# Side-chain requirements of a minibinder for an Fe2OG dioxygenase

The target is a metazoan Fe2OG dioxygenase domain-containing protein, possibly represented here by a single domain. The binder has 63 residues. All structures and binding effects below are model predictions, and experiments might show otherwise.

Target sequence: MDWESYECPPTIYYVPNFITLEEESEILQAVDKTPKPRWTQLSNRRLINYGGIPHSKGMIAEDIPSWLNQYVACINQLQLYENGIQANHVLINEYLPCQGIMPHLDGPLFYPTIATISCGSHTILEYYDQVESNTSDSSSLLVRQHKTKILLEPRSLLVVKNDMYHKYLHSIAELESDVIDDDVANLPLLTNVNIGDVLPRTKRISLTIRHVPKTSKMKIKIV

Starting binder sequence: MKKFSDNRFRLFLSLKSRKGIIVEVDDIESDISDPEELVELVVEYLSDKLGDEFIDVAYEVEE

Folding the sequences together gives this model.
Amino acid sequence: MDWESYECPPTIYYVPNFITLEEESEILQAVDKTPKPRWTQLSNRRLINYGGIPHSKGMIAEDIPSWLNQYVACINQLQLYENGIQANHVLINEYLPCQGIMPHLDGPLFYPTIATISCGSHTILEYYDQVESNTSDSSSLLVRQHKTKILLEPRSLLVVKNDMYHKYLHSIAELESDVIDDDVANLPLLTNVNIGDVLPRTKRISLTIRHVPKTSKMKIKIV
Amino acid sequence: MKKFSDNRFRLFLSLKSRKGIIVEVDDIESDISDPEELVELVVEYLSDKLGDEFIDVAYEVEE
């Protein structure tokens, strides 16, 4: 894959139509069939961890179901990781309209290349630079400055590496619709999207595929 | 000095609905060398999996 043609901005790579309509439909159906106890409900979204639950003490590795593992295999074939590393974790997020996620970093538990497949609705992923505020006391305060937006279309792949993983907070604003402006850095890679367009949100499912380096394998059995 | 024998240990799990549940952990493949750290990892795993049902866990350390 010619990654240079997908870079927008550095070090983000955006691939439109990475999965087919059929694959998207199969993911959405599998997610809809997932029993309620597998979901973790948060105030602004719900999520599922597959492969294990990442933790500072390590992740106890779990098998990923076969329907999902085919997409992990697709990501592994892209060779996004160094030294033969294989993805072993998938976070599924569900966002309804007006839902989102507060500005954050994914943090130190993951290899700093992540891949996200989007299904259902589009969204806008916003990135922020943290800069020190100008203050006279001995402490430094970090202030968020908006850096850029990425429009995530249904069936797209987003790859985030390096500085965009480590330095820049990301969020999804809690909106019902998105107005497209010139801050959308991946506009050259989009089709049929123009500045000034208003895109209504519907339900979005994302598969964030990652490698957790600190893992343990064990058998845990209730006797 | 305390160690886990043969890379295995046993936990005594308490849930809101039931006490005295035995959990066995074996076939451990981990870079964690400290037995107490391994136990803490498993306890946090069980807490995350069991959610509101989880109360606590007790474990034996082989002497």

The site combines the target's C-terminal strand, S216 to I222 followed by V223, with a patch that runs from I53 to E62 and lies near K36 to W39. The binder's second strand pairs with the target strand, a loop continues alongside it, and the binder's helix covers the patch. Each trial makes substitutions in the baseline, the best design up to that point.

## The loop after the pairing strand

In trial 1, the binder bearing D27N and K49D is predicted to underperform the baseline. D27 forms a salt bridge with target K219, which neutral asparagine only grazes. K49 bridges to target E62, whereas aspartate, sharing that residue's charge, finds no stable partner. Either lost charge pair could contribute.

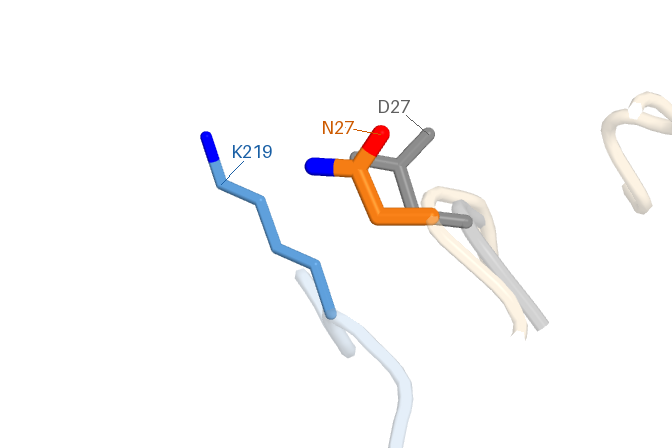
D27N beside target K219, with the old side chain gray, the new one orange and target residues blue. Dashes in these pictures mark polar contacts in a single prediction; a bond that most other predictions lack is treated as absent in the text.

According to the prediction, the D27Y, E37I, D48L and K49L variant of trial 2 binds far worse than the baseline. No reliable binding arrangement emerges. E37 and D48 have little contact to lose, but tyrosine and leucine cannot reproduce the salt bridges of D27 and K49, a plausible cause.

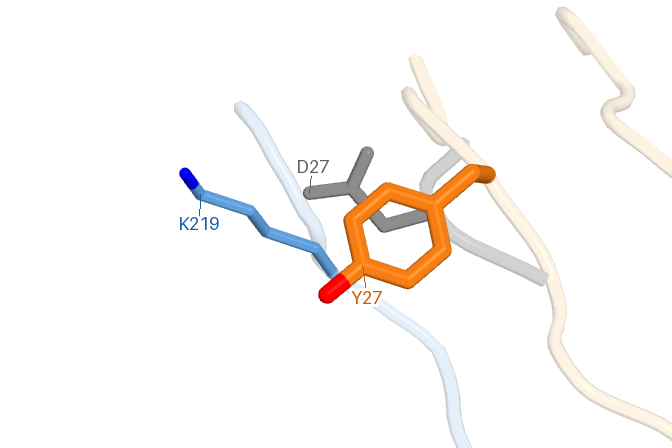
D27Y with target K219.

Trial 3 alters the binder by E29A and I32A, and its predicted grip is greatly loosened. The model cannot place it with confidence. E29 hydrogen-bonds to target K217 through its backbone, which alanine could also do, and I32 only brushes target K57 and S216. These contacts hardly explain the loss, so the side chains may help shape the loop.

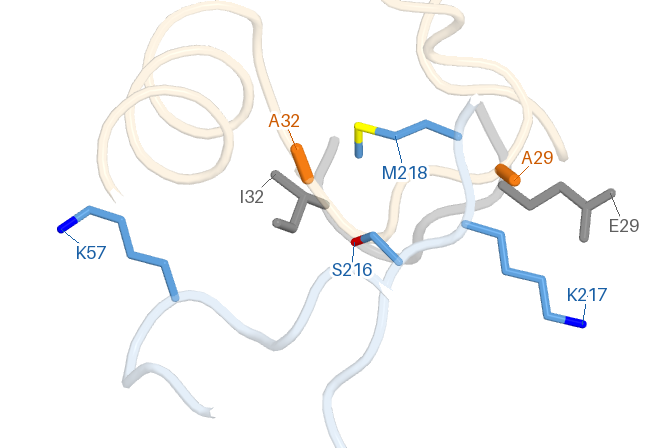
E29A and I32A laid onto the earlier pose, with target K57, S216, K217 and M218.

Judged against the baseline, the V25T, E29A, L38R and E44K variant of trial 4 has a far looser predicted hold. Its position is again uncertain. Threonine adds a hydroxyl where V25 meets the target's nonpolar M218 and I220, arginine brings charge near M218, and lysine replaces the acid bonded to target H55. No single cause can be separated.

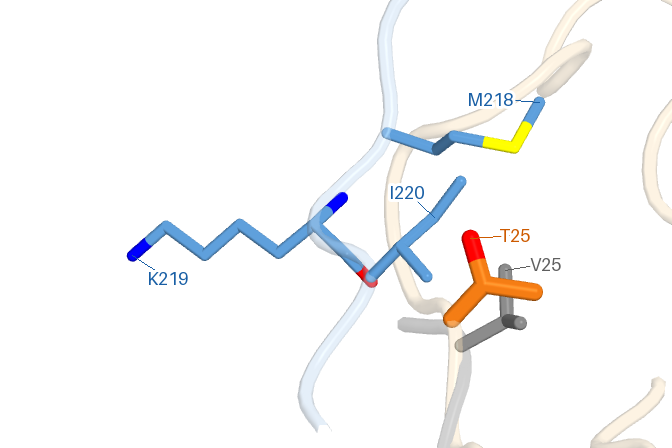
V25T laid onto the earlier pose, with target M218, K219 and I220.

## The pairing strand and the helix end

Following D26T and G51K in trial 5, the binder is expected to bind more tightly. Threonine, whose branched side chain suits strands, keeps the backbone hydrogen bond to target K219. G51 has no lasting contact, but lysine reaches from beyond the helix to hydrogen-bond with target T40 and the backbone of W39. Either may help, and both enter the baseline.

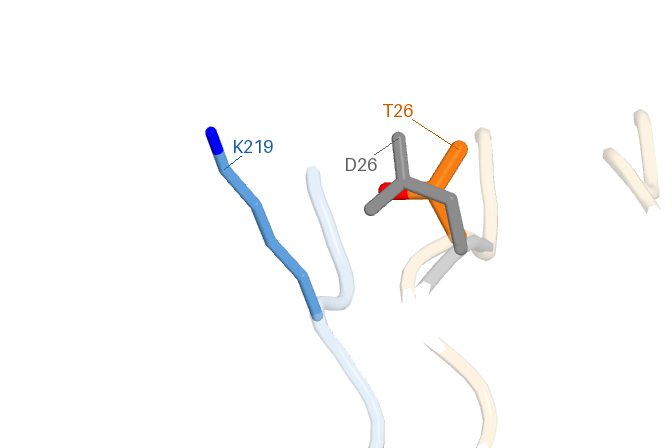
D26T with target K219.

For the E24L and I55T variant of trial 6, binding probably deteriorates sharply. E24 pairs with the backbone of target K221 and rests against V223, while I55 makes no persistent target contact. The variant has no dependable pose, leaving open whether the interface or the binder's own fold suffers.

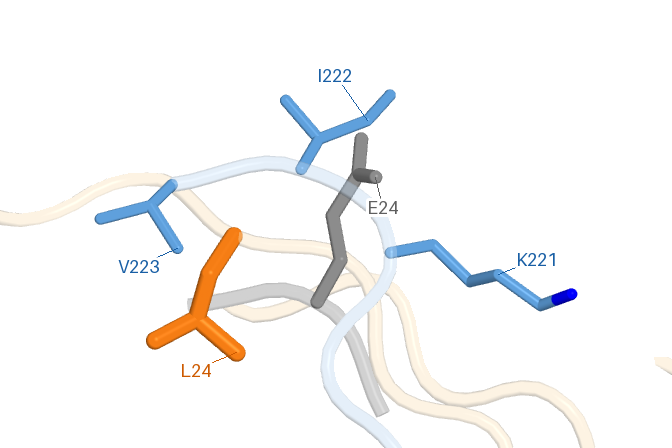
E24L with target K221, I222 and V223.

In trial 7, the binder bearing E37D, D48V and E62F is predicted to outperform the baseline. D37 settles against target K57, which E37 only skims. V48 keeps the contact of D48 with target I53, and a nonpolar side chain plausibly suits that isoleucine better. Binder position 62 stays off the interface. Binder Y45 also gains I53, and K51 gains a hydrogen bond to the backbone of target P37. All three substitutions are carried forward.

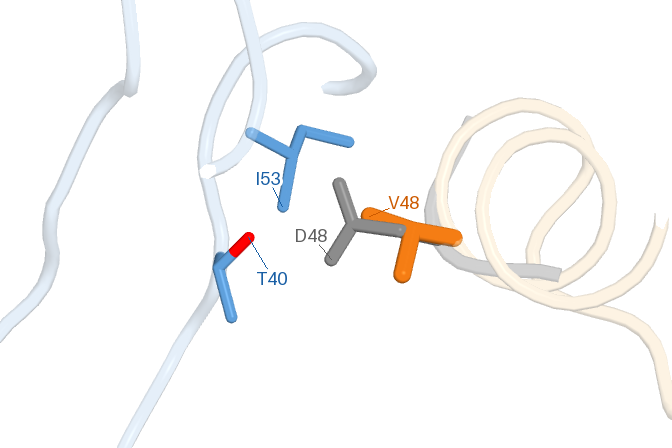
D48V with target T40 and I53.

## The strand edge and its surroundings

According to the prediction, the F12W, S14T, K16R and E44D variant of trial 8 binds far worse than the baseline. D44 preserves the hydrogen bond to target H55, and the other positions have no stable target contact before or after. Elsewhere, binder D27 loses its bridge to K219 and I21 leaves target I222, so the effect may be indirect.

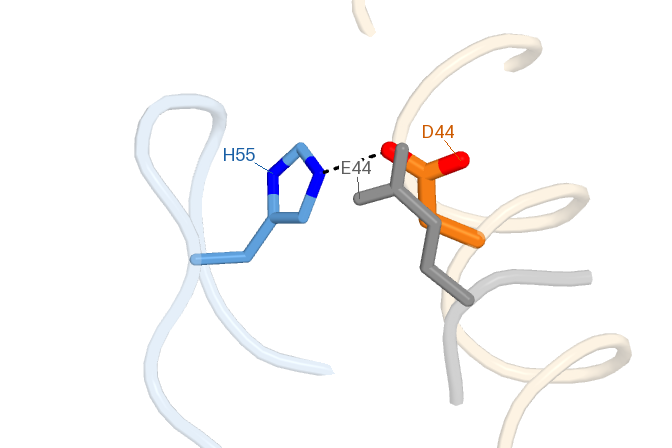
E44D with target H55.

Trial 9 alters the binder by S14T, E24L and F54W, and its modelled grip becomes much weaker. The binder shifts, position 24 loses target K221 and V223, and binder I22 loses its backbone pairing with V223. T14 and W54, like their predecessors, do not engage the target, but their added bulk may disturb the fold that presents the strand.

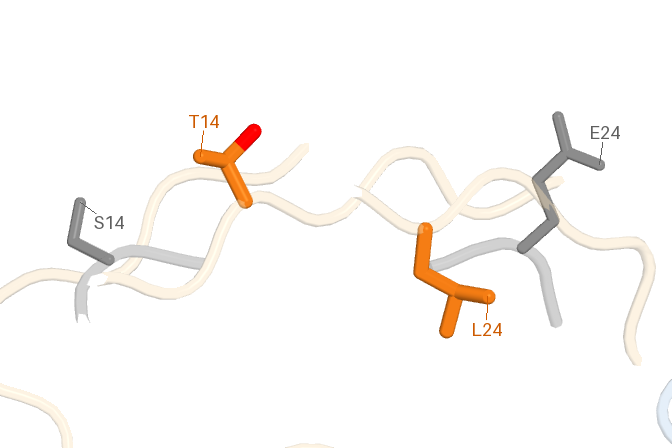
E24L and S14T, with the old binder laid onto the new pose and no target residue close enough to draw.

Against the baseline, the E24L and S30T variant of trial 10 is computed to have a far looser hold. T30 keeps the hydrogen bond to target S216 but not the packing of serine. The backbone bond to target K221 passes from position 24 to V25, and I22 lets go of V223, suggesting that the strand pairing has slipped.

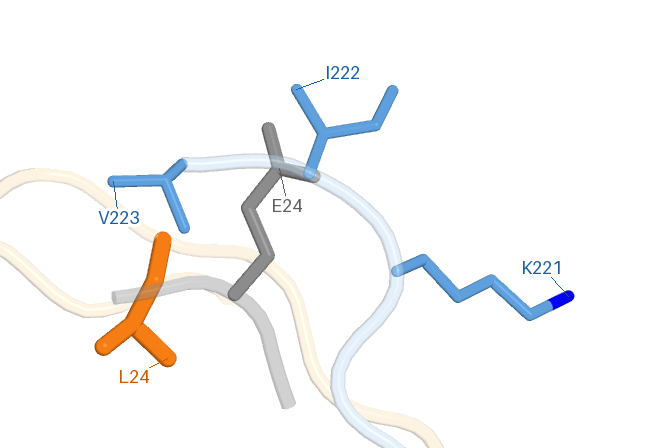
E24L with target K221, I222 and V223.

Following I22L, E24Q and L38Q in trial 11, the binder is expected to bind less tightly. L22 and Q24 retain their contacts with target V223 and K221, while polar Q38 gives up a marginal contact with M218. These small differences explain little, although the bridge from binder D27 to K219 again disappears.

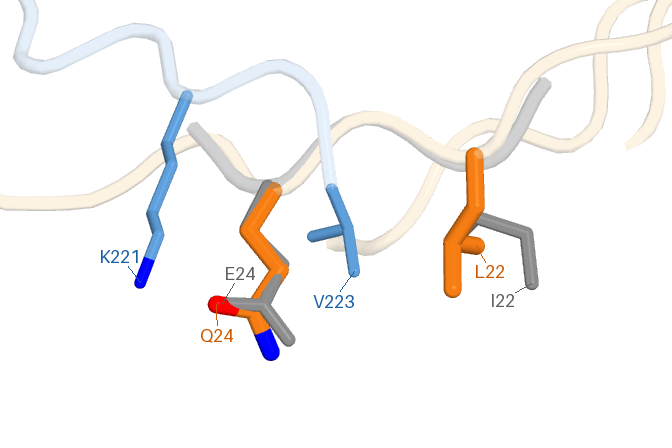
E24Q and I22L with target K221 and V223.

For the E24A, E29K, L38K and K49F variant of trial 12, binding probably deteriorates greatly. A24 and K29 keep their backbone bonds but lose packing against target V223 and K217 respectively, while K38 gains contact with M218. F49 abandons target I53 and the salt bridge to E62, and the D27 bridge goes too. Added positive charge may also sit poorly beside the lysine-rich target strand.

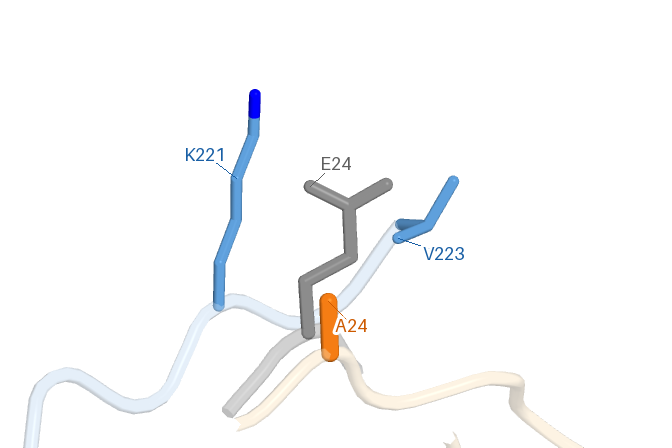
E24A with target K221 and V223.

## The loop and the helix face

In trial 13, the binder bearing V25I, E29P and I32L is predicted to fall far short of the baseline. I25 still meets target M218, but L32 has only a glancing contact with K57, against which I32 rests. P29 lies against target S216 and M218, and the backbone bond to K217 vanishes, as does the hydrogen bond from binder S30 to S216. Proline, rigid and lacking an amide hydrogen, may distort this loop.

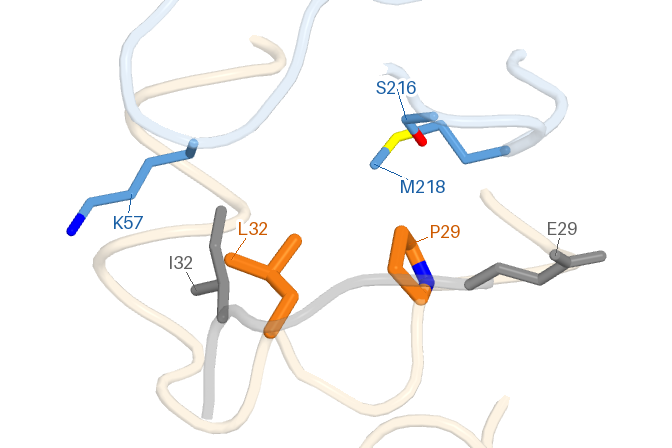
E29P and I32L, with the old binder laid onto the new pose, and target K57, S216 and M218.

According to the prediction, the R18G, E24L, E36D and E44D variant of trial 14 binds better than the baseline. L24 keeps the backbone bond to target K221, though not the V223 contact, and D44 still bonds to H55. Positions 18 and 36 remain off the interface. Binder D37 takes over from E40 in a salt bridge to target K57, and L50 gains I222. All four substitutions join the baseline. Since E24L and E44D also occur in much poorer variants, their effect seems to depend on the accompanying changes.

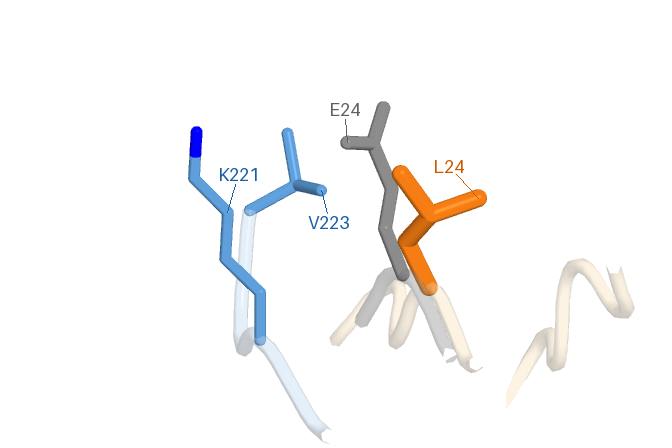
E24L with target K221 and V223.

Trial 15 alters the binder by D27R, S30Y, L41E and L50E, and its predicted grip is drastically loosened. No trustworthy pose remains. Arginine sets a like charge by target K219, and tyrosine is bulky for the place of serine beside S216. Glutamates replace leucines that cover target H55, G58 and I60 (L41) and I222 (L50), where burying charge is probably costly. Any of these could be responsible.

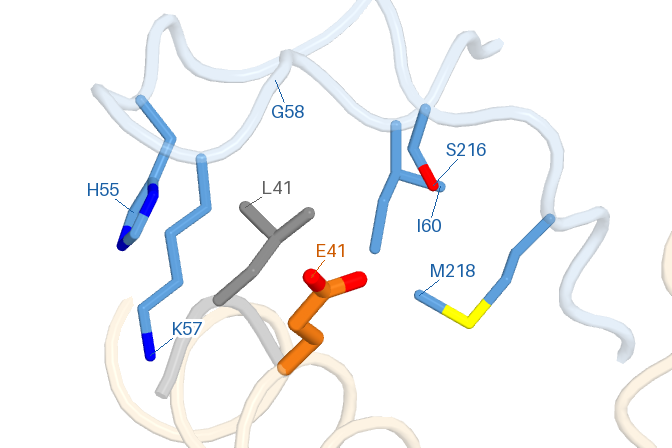
L41E with target H55, K57, G58, I60, S216 and M218.

Judged against the baseline, the L24D, D37Q and K51F variant of trial 16 has a looser predicted hold. D24 keeps the K221 backbone bond and adds contact with target V223. Neutral Q37 still touches K57 but cedes the salt bridge to binder E40. Phenylalanine cannot make the hydrogen bonds of K51 to the backbone of target P37 and W39, a likely contributor.

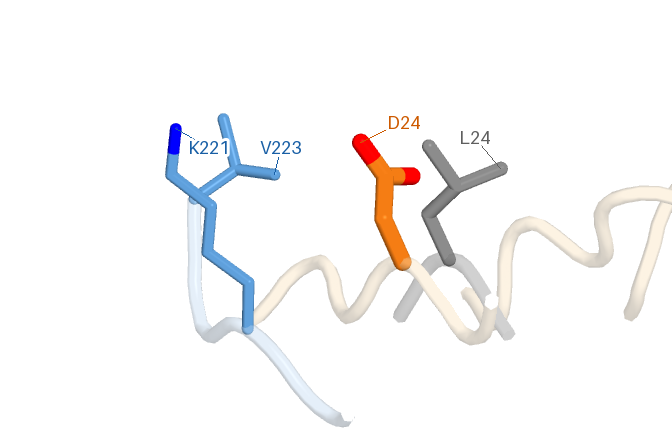
L24D with target K221 and V223.

## What the target asks of a binder

The best design is that of trial 14, carrying R18G, E24L, D26T, E36D, E37D, E44D, D48V, G51K and E62F. It is predicted to bind far better than the starting binder, with a confidently modelled interface.

Final binder sequence: MKKFSDNRFRLFLSLKSGKGIIVLVTDIESDISDPDDLVELVVDYLSVKLKDEFIDVAYEVFE

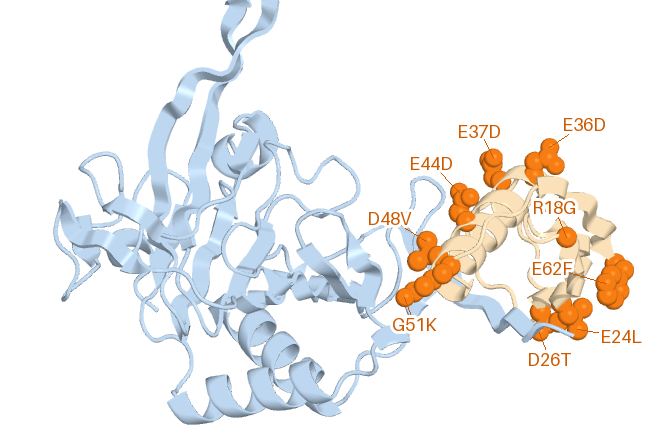
The final complex, with the target pale blue, the binder pale orange and side chains that differ from the start as orange spheres.

The predictions favor continuous backbone pairing from binder positions 22, 24, 26 and 29 to target V223, K221, K219 and K217. Position 24 can hold that bond with varied side chains. In the loop, they favor the acid D27 opposite K219, a small hydroxyl at 30 beside S216, and keeping E29 and I32, although no substitution is tested alone.

Nonpolar or aromatic binder residues cover the hydrophobic surface: V25 against target M218, L41 against I60, Y45 and L46 against I220, V48 against I53, and L50 against I222. Around them, the favored design places acids at 37 and 44 for target K57 and H55, the Y45 hydroxyl and K49 for target E62, and K51 for the backbone of P37 and W39.

The predictions argue against removing the charges at 27 and 49, introducing proline at 29, and putting charge into the nonpolar contacts. They also suggest caution with bulkier residues away from the interface, which here accompany lost contacts along the target strand.